# Substitutions in an antibody Fv against TusB

The target was the sulfurtransferase complex subunit TusB from Idiomarina.

Target sequence: MSKNYAVIQLSAELECARSALDLVLSLASLDQSVQLIMLDNAWMSLQSELHKRYGLLELLDVDPVLIASASEPALEDGDIEFQWIAKRDVNALLADYAEVITCN

Starting Fv, with heavy (HC) and light (LC) chains each numbered sequentially: VH: EVQLVESGAEVKKPGSSVKVSCKASGYTFTSYIIHWVRQAPGQGLEWMGGILPSFNIPYYAQKFQGRVTITADESTSTAYMELSSLRSEDTAVYYCARIDYDNMDGFDVWGQGTTVTVSS VL: QSALTQPASVSGSLGQSVTISCTGTSSGIGKYDIDSWYQQHPGKAPNLMIYENKRASGVSNRFSGSKSGNTASLTISGLQAEDEADYYCSSRGGKSPAVFGGGTKLTVL

In silico complex, binder last:
Amino acid sequence: MSKNYAVIQLSAELECARSALDLVLSLASLDQSVQLIMLDNAWMSLQSELHKRYGLLELLDVDPVLIASASEPALEDGDIEFQWIAKRDVNALLADYAEVITCN
Amino acid sequence: EVQLVESGAEVKKPGSSVKVSCKASGYTFTSYIIHWVRQAPGQGLEWMGGILPSFNIPYYAQKFQGRVTITADESTSTAYMELSSLRSEDTAVYYCARIDYDNMDGFDVWGQGTTVTVSS
Amino acid sequence: QSALTQPASVSGSLGQSVTISCTGTSSGIGKYDIDSWYQQHPGKAPNLMIYENKRASGVSNRFSGSKSGNTASLTISGLQAEDEADYYCSSRGGKSPAVFGGGTKLTVL
Repeated sequence: MSKNYAVIQLSAELECARSALDLVLSLASLDQSVQLIMLDNAWMSLQSELHKRYGLLELLDVDPVLIASASEPALEDGDIEFQWIAKRDVNALLADYAEVITCN
Repeated sequence: EVQLVESGAEVKKPGSSVKVSCKASGYTFTSYIIHWVRQAPGQGLEWMGGILPSFNIPYYAQKFQGRVTITADESTSTAYMELSSLRSEDTAVYYCARIDYDNMDGFDVWGQGTTVTVSS
Repeated sequence: QSALTQPASVSGSLGQSVTISCTGTSSGIGKYDIDSWYQQHPGKAPNLMIYENKRASGVSNRFSGSKSGNTASLTISGLQAEDEADYYCSSRGGKSPAVFGGGTKLTVL
């Protein structure tokens, strides 16, 4: 039975964002179900020099990035597929995952 | 010198398979994704799939799902594309090309192309 | 509508400028963001000319790219005989890291 992972990215810093994305890809390569969750301003990494690398998530059938912030971010339509959840709801969501890993 | 060198031309019968190799040199093999693009005579470029060598994860265009197998061998810095159940419309030049995993820029280096002819 | 549309051919005289267009459409999941141009001479592999409106290394400043809405343009100024080739635009679309236009044959008169 595959595990259901949540990988939490805490910041938009390039090293943090790269590590989170590489962990997600590693879990996917092991046939694990994984969700990348970006807290607060971490979503700004979607506009960084890594922006095209996030397209690999869709290509490899990994679920879209989930942004957890106070309000839905003002990202340009069609740039990168994402979903949004209010930050106040994120703890309830995390209870549905078997494993939660935090990248900082 | 950065290079992608492909295997030689192939003549195949319908229903058979072909496996094309793409040997990389002059760079860190796992830092780039290898893609396969084909071009039928007089036609445009058609993306077939690629492989993420660091994670050994291949991915395929929907059109080729089930007929194409893409692999990589890190120890020899070589990627492979195998196309099965060949038909005459698979006659084409098959290119490998690389794209930087970090930046995902365009295909900056291409192989010379492998001509595959499928005829009875 | 998910394809990139290019004119089949364009022509120009030596020393003139030509512009090759590439038009995509927005649709559902996945946005066609035309980001690159390739030149291909007969019997040769494609060669990256433009990525995100910047010239690739070693490409003449006679080549430039621009984009407005979902249409990208490749402009070649000061046409020379060696510019006669096929030109392809490319974009990421859906689950494809490369969607190519149908190609434009440039004839230098």

All structures and binding effects described here were computed, and none was measured.

## HC CDR2 and the CDR3 loops

The first trial made HC L52I in CDR2, where the leucine only grazed target L25. Predicted affinity increased, and the substitution entered the parent sequence, the best design so far and the basis for each new trial. The isoleucine rested against target L56, suggesting that its branching better fitted this hydrophobic helical surface.

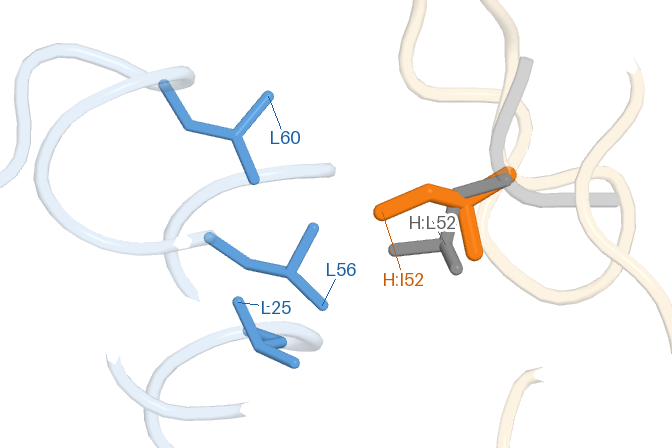
HC L52I near target L25, L56 and L60, with the old side chain gray, the new one orange and target residues blue. Only one of the repeated predictions is pictured each time, with dashes for its possible hydrogen bonds; some don't hold up in repeat predictions, and the text doesn't count them.

Next came HC Y101D in CDR3. The tyrosine had hydrogen-bonded to target D22 and lain against L25, R53 and L56. The predicted effect was strongly negative, and the tyrosine stayed. No reliable model of the complex emerged, but aspartate probably both left the nonpolar surface uncovered and repelled target D22.

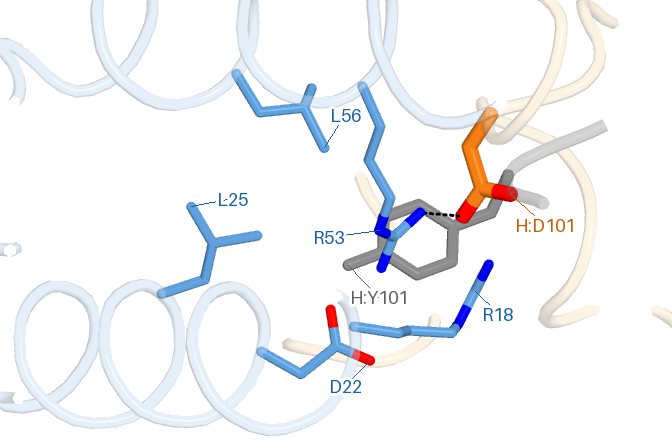
HC Y101D with target R18, D22, L25, R53 and L56.

LC G94A changed a CDR3 glycine that brushed target E58. Predicted affinity was essentially unchanged, so the parent sequence was kept. Alanine made only glancing contact with target E58 and L59, apparently too little for its methyl group to matter.

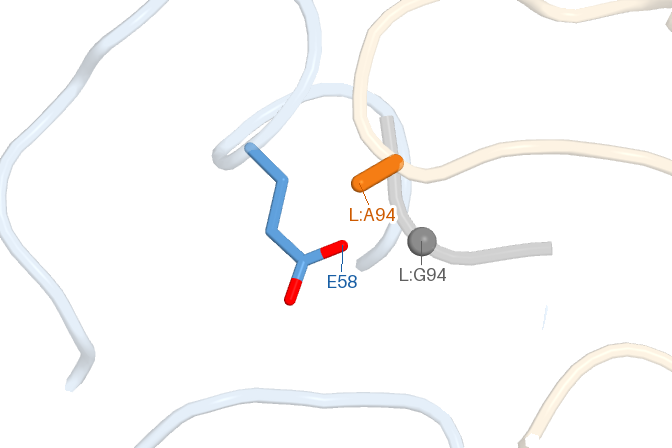
LC G94A beside target E58.

HC M104E replaced a CDR3 methionine nestled against target K52, R53 and L56. The variant was a far poorer predicted binder and was dropped. It could not be placed reliably on the target. Despite the basic residues nearby, burying a carboxylate beside target L56 may have cost more than any charge attraction repaid.

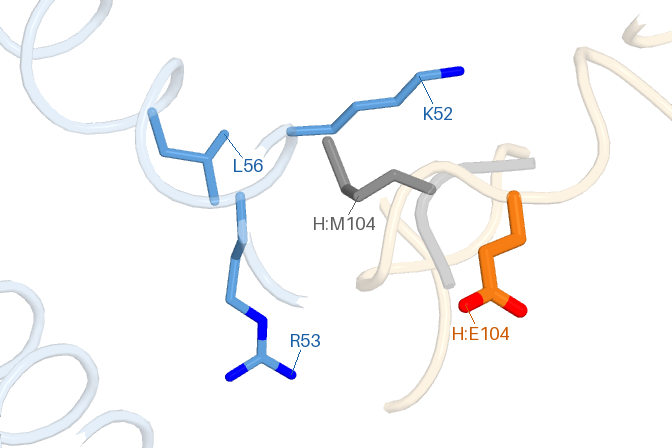
HC M104E with target K52, R53 and L56.

HC Y101Q returned to the tyrosine that linked target D22 with L25, R53 and L56. It was predicted to impair binding severely and was not retained. The bound arrangement was uncertain. Because glutamine is neutral and can form hydrogen bonds, the result suggested that the aromatic ring's shape and reach mattered in their own right.

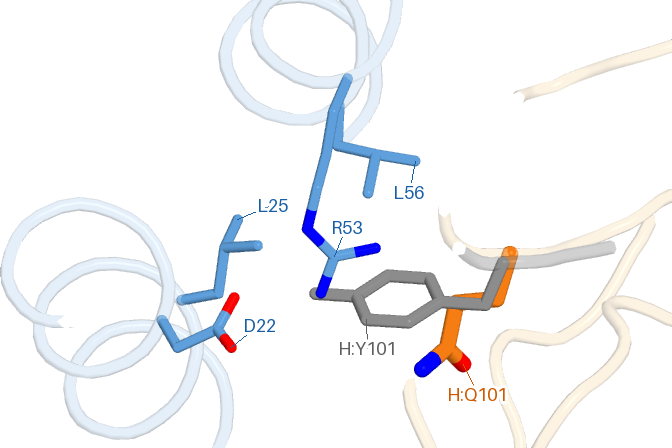
HC Y101Q with target D22, L25, R53 and L56.

## The salt bridges to target R53 and K52

One trial combined HC I33M in CDR1 with HC D102Q in CDR3. The isoleucine had skimmed target L56, while the aspartate formed a salt bridge with target R53. The predicted effect was neutral, and neither substitution was adopted. Methionine still only skimmed target L56, glutamine hydrogen-bonded to target R18 and R53, and HC Y101 gained a hydrogen bond to target R53. These bonds may have offset the lost salt bridge.

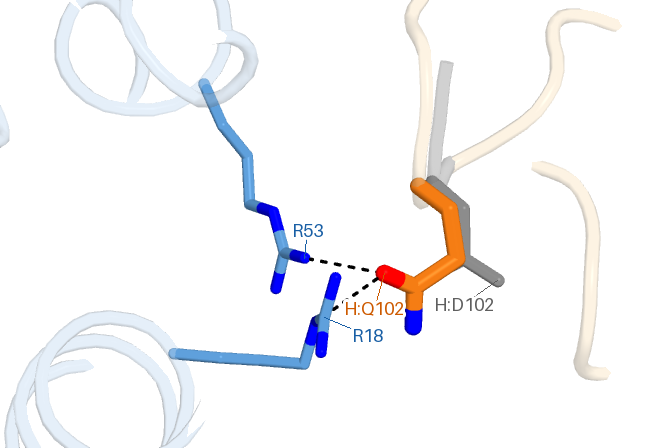
HC D102Q with target R18 and R53.

Another paired HC P58L in CDR2 with LC D35I in CDR1. The proline had made marginal contact with target L60, and the aspartate a salt bridge with target K52. Predicted affinity decreased sharply, and both were discarded. There was no dependable structure to inspect. Losing the charge pair or the proline's restraint on its loop could each have been responsible, but the trial did not separate them.

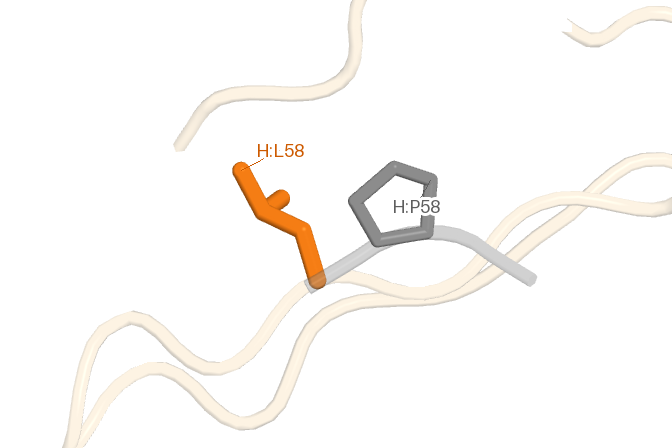
The site of HC P58L, with no target residue near enough to be drawn.

## HC CDR2 along the target helix from D22 to S29

HC F55L exchanged a phenylalanine that leaned on target L25 and S26. This variant was a much better predicted binder and became the parent sequence. Leucine lay against target D22 instead. Elsewhere, HC I52 lost its packing with target L56, HC Y59 with target L60, and HC Y101 with target L25. The contacts alone did not explain the gain, though a smaller side chain may have let the Fv settle more comfortably.

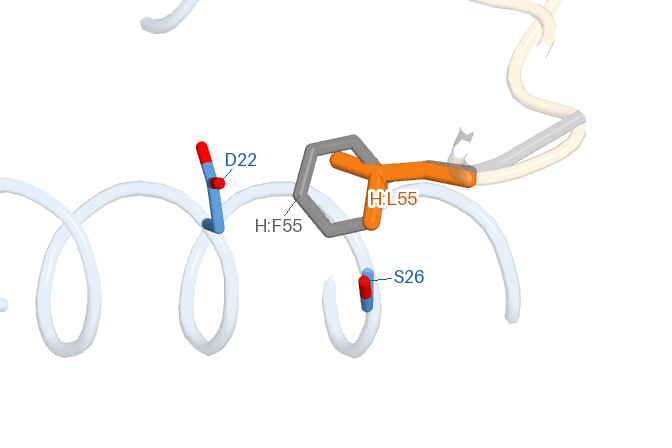
HC F55L near target D22 and S26, with the old binder overlaid on the new pose.

HC I57T altered an isoleucine in contact with target L25, S29 and L60. The predicted effect was negative, so isoleucine remained. Threonine kept the contacts with target S29 and L60 and hydrogen-bonded to the serine, but no longer reached L25. HC L55 shifted from target D22 to L25, and LC R92 gained a salt bridge with target E58. The new polar bonds apparently did not compensate for the smaller hydrophobic surface.

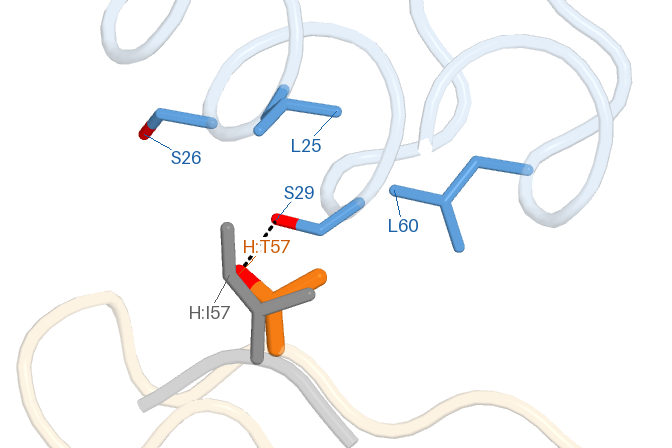
HC I57T with target L25, S26, S29 and L60.

## HC CDR3 against target K52, R53 and L56

HC M104E was tried again, now alongside HC L55, with the methionine still lying against target K52, R53 and L56. Predicted affinity again decreased steeply, and the parent sequence stood. Once more no trustworthy complex was obtained. The same result in two backgrounds suggested that glutamate was mismatched to this site.

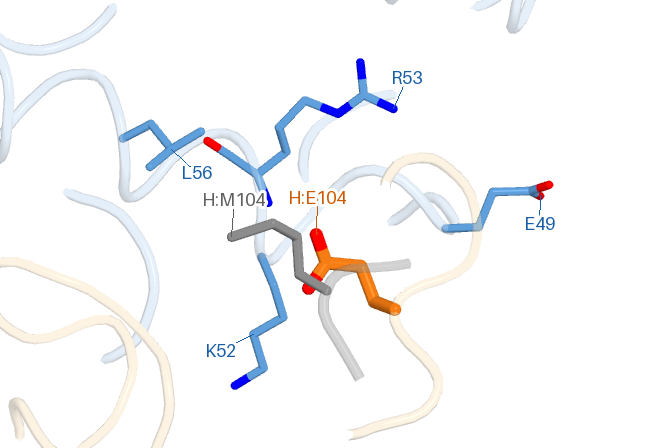
HC M104E with target E49, K52, R53 and L56.

HC Y101K replaced the tyrosine, which at this stage hydrogen-bonded to target D22 and, through a backbone interaction, to R53, while packing against both. The result was a much poorer predicted binder and was set aside. Lysine touched target R53 but brought two positive charges together. HC D102 gained contact with target L50, while HC M104 lost target L56. Repulsion probably added to the loss shared by all three replacements, that of a ring holding a hydroxyl toward target D22.

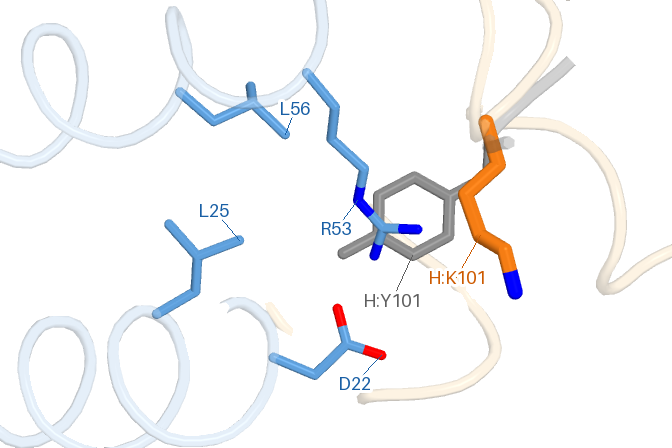
HC Y101K with target D22, L25, R53 and L56.

HC N103T and HC M104Q were introduced together. The asparagine had lightly touched target E49 and K52, and the methionine had covered target K52, R53 and L56. The pair was predicted to improve binding, and both were carried forward. Threonine remained peripheral, and glutamine packed only against target K52. Meanwhile, HC Y101 regained target L56 and HC D102 reached target L50. Neither substitution could be credited alone, but tolerance of glutamine suggested that glutamate's charge, more than its shape, had been the earlier problem.

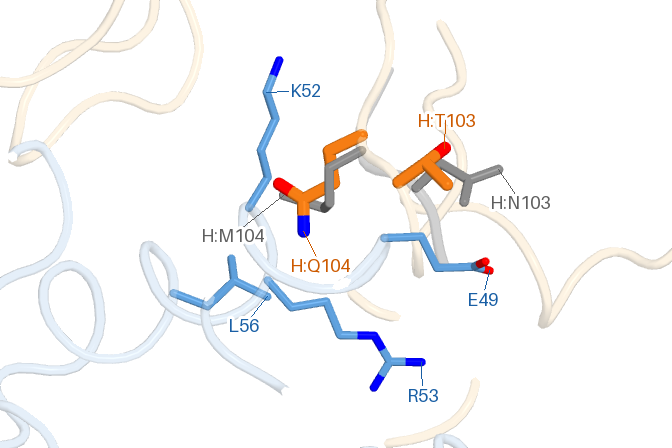
HC N103T and HC M104Q with target E49, K52, R53 and L56.

HC T103Y then changed the threonine at the fringe of target E49 and K52. Its predicted effect was markedly negative, and threonine was kept. Tyrosine pressed against target K52, while HC Q104 lost that contact and hydrogen-bonded to the backbone of target E49. HC Y101 also lost target L56. The bulky ring seemed to gain its contact at its neighbors' expense.

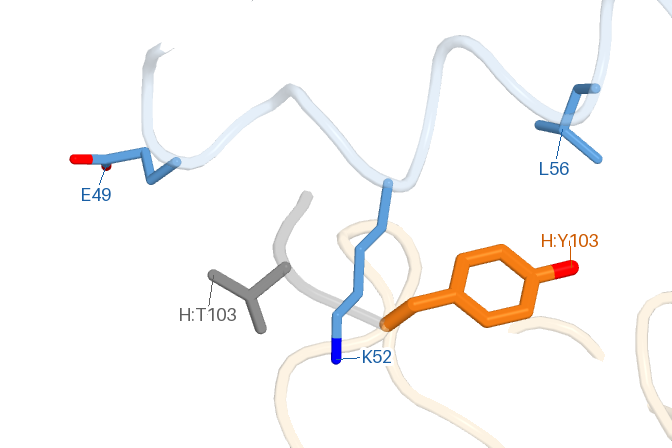
HC T103Y with target E49, K52 and L56.

## The LC loops and HC CDR2

LC P97F replaced a CDR3 proline that sat against target L59. Predicted affinity increased, and phenylalanine joined the parent sequence. Its ring spanned target L56 and L59, plausibly shielding more of this leucine patch from water.

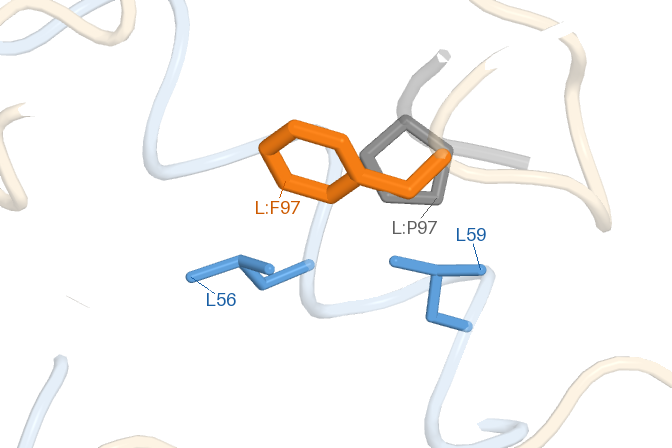
LC P97F with target L56 and L59.

In CDR1, LC Y32F removed the hydroxyl from a tyrosine resting on target D79. The variant was about as good a predicted binder as the parent sequence, which was retained. Phenylalanine made no consistent target contact, implying that the contact with this target loop contributed little.

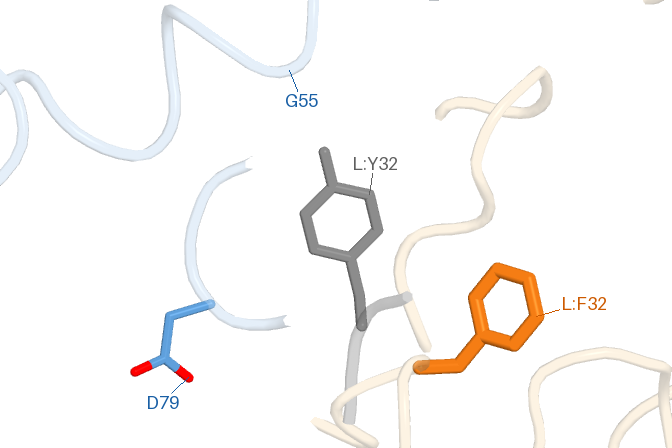
LC Y32F with target G55 and D79.

HC L55R changed the leucine lying against target D22. It was predicted to impair binding and was not kept. Arginine also touched target D22, but formed no salt bridge. Backbone hydrogen bonds appeared from HC T103 and Q104 to target K52, and from LC K31 to target D79. However, HC I57 lost target S29, HC Y101 lost its backbone hydrogen bond with target R53, and HC D102 lost a salt bridge with target R18. The longer, charged side chain may have unsettled the surrounding interface.

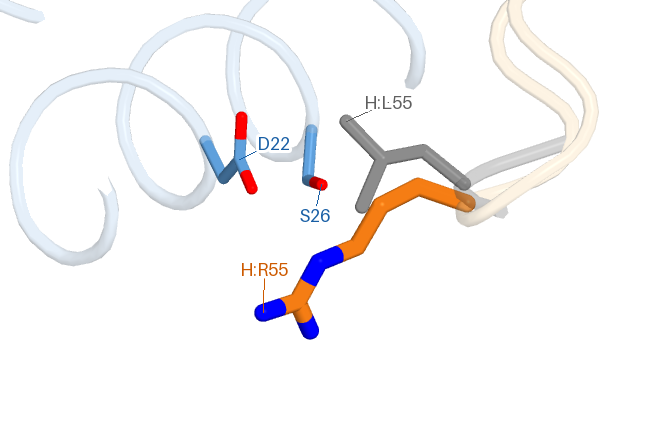
HC L55R with target D22 and S26.

## The whole interface

The best design carried HC L52I, F55L, N103T and M104Q together with LC P97F. It was a far better predicted binder than the starting Fv, and its interface was modelled with confidence.

Final sequence: VH: EVQLVESGAEVKKPGSSVKVSCKASGYTFTSYIIHWVRQAPGQGLEWMGGIIPSLNIPYYAQKFQGRVTITADESTSTAYMELSSLRSEDTAVYYCARIDYDTQDGFDVWGQGTTVTVSS VL: QSALTQPASVSGSLGQSVTISCTGTSSGIGKYDIDSWYQQHPGKAPNLMIYENKRASGVSNRFSGSKSGNTASLTISGLQAEDEADYYCSSRGGKSFAVFGGGTKLTVL

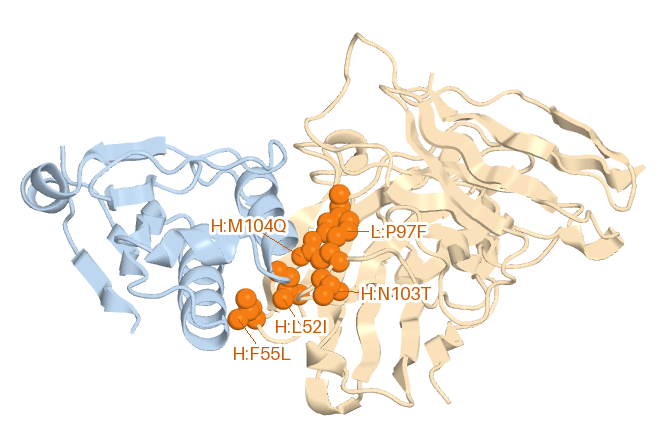
The final complex, with the target pale blue, the binder pale orange and side chains that differ from the start as orange spheres.

The predictions favored hydrophobic cover for target L25, L56, L59 and L60, supplied by HC I57, Y59 and Y101 and LC F97. HC Y101 also hydrogen-bonded to target D22, and acidic, basic and amide replacements all greatly reduced predicted affinity. Isoleucine was preferred to leucine at HC 52 and to threonine at HC 57, while HC 55 favored leucine over the larger phenylalanine or arginine.

Around this core, the favored model paired HC D102 with target R18 and R53, LC E52 with target K52, LC K95 with target D61, and LC K31 with target E81. HC 103 and 104 suited the neutral pair of threonine and glutamine. The predictions argued against a bulky ring at HC 103, a negative charge at HC 104, and the combination of HC P58L with LC D35I. They also gave no reward for adding a charge merely because an opposite one lay nearby on the target.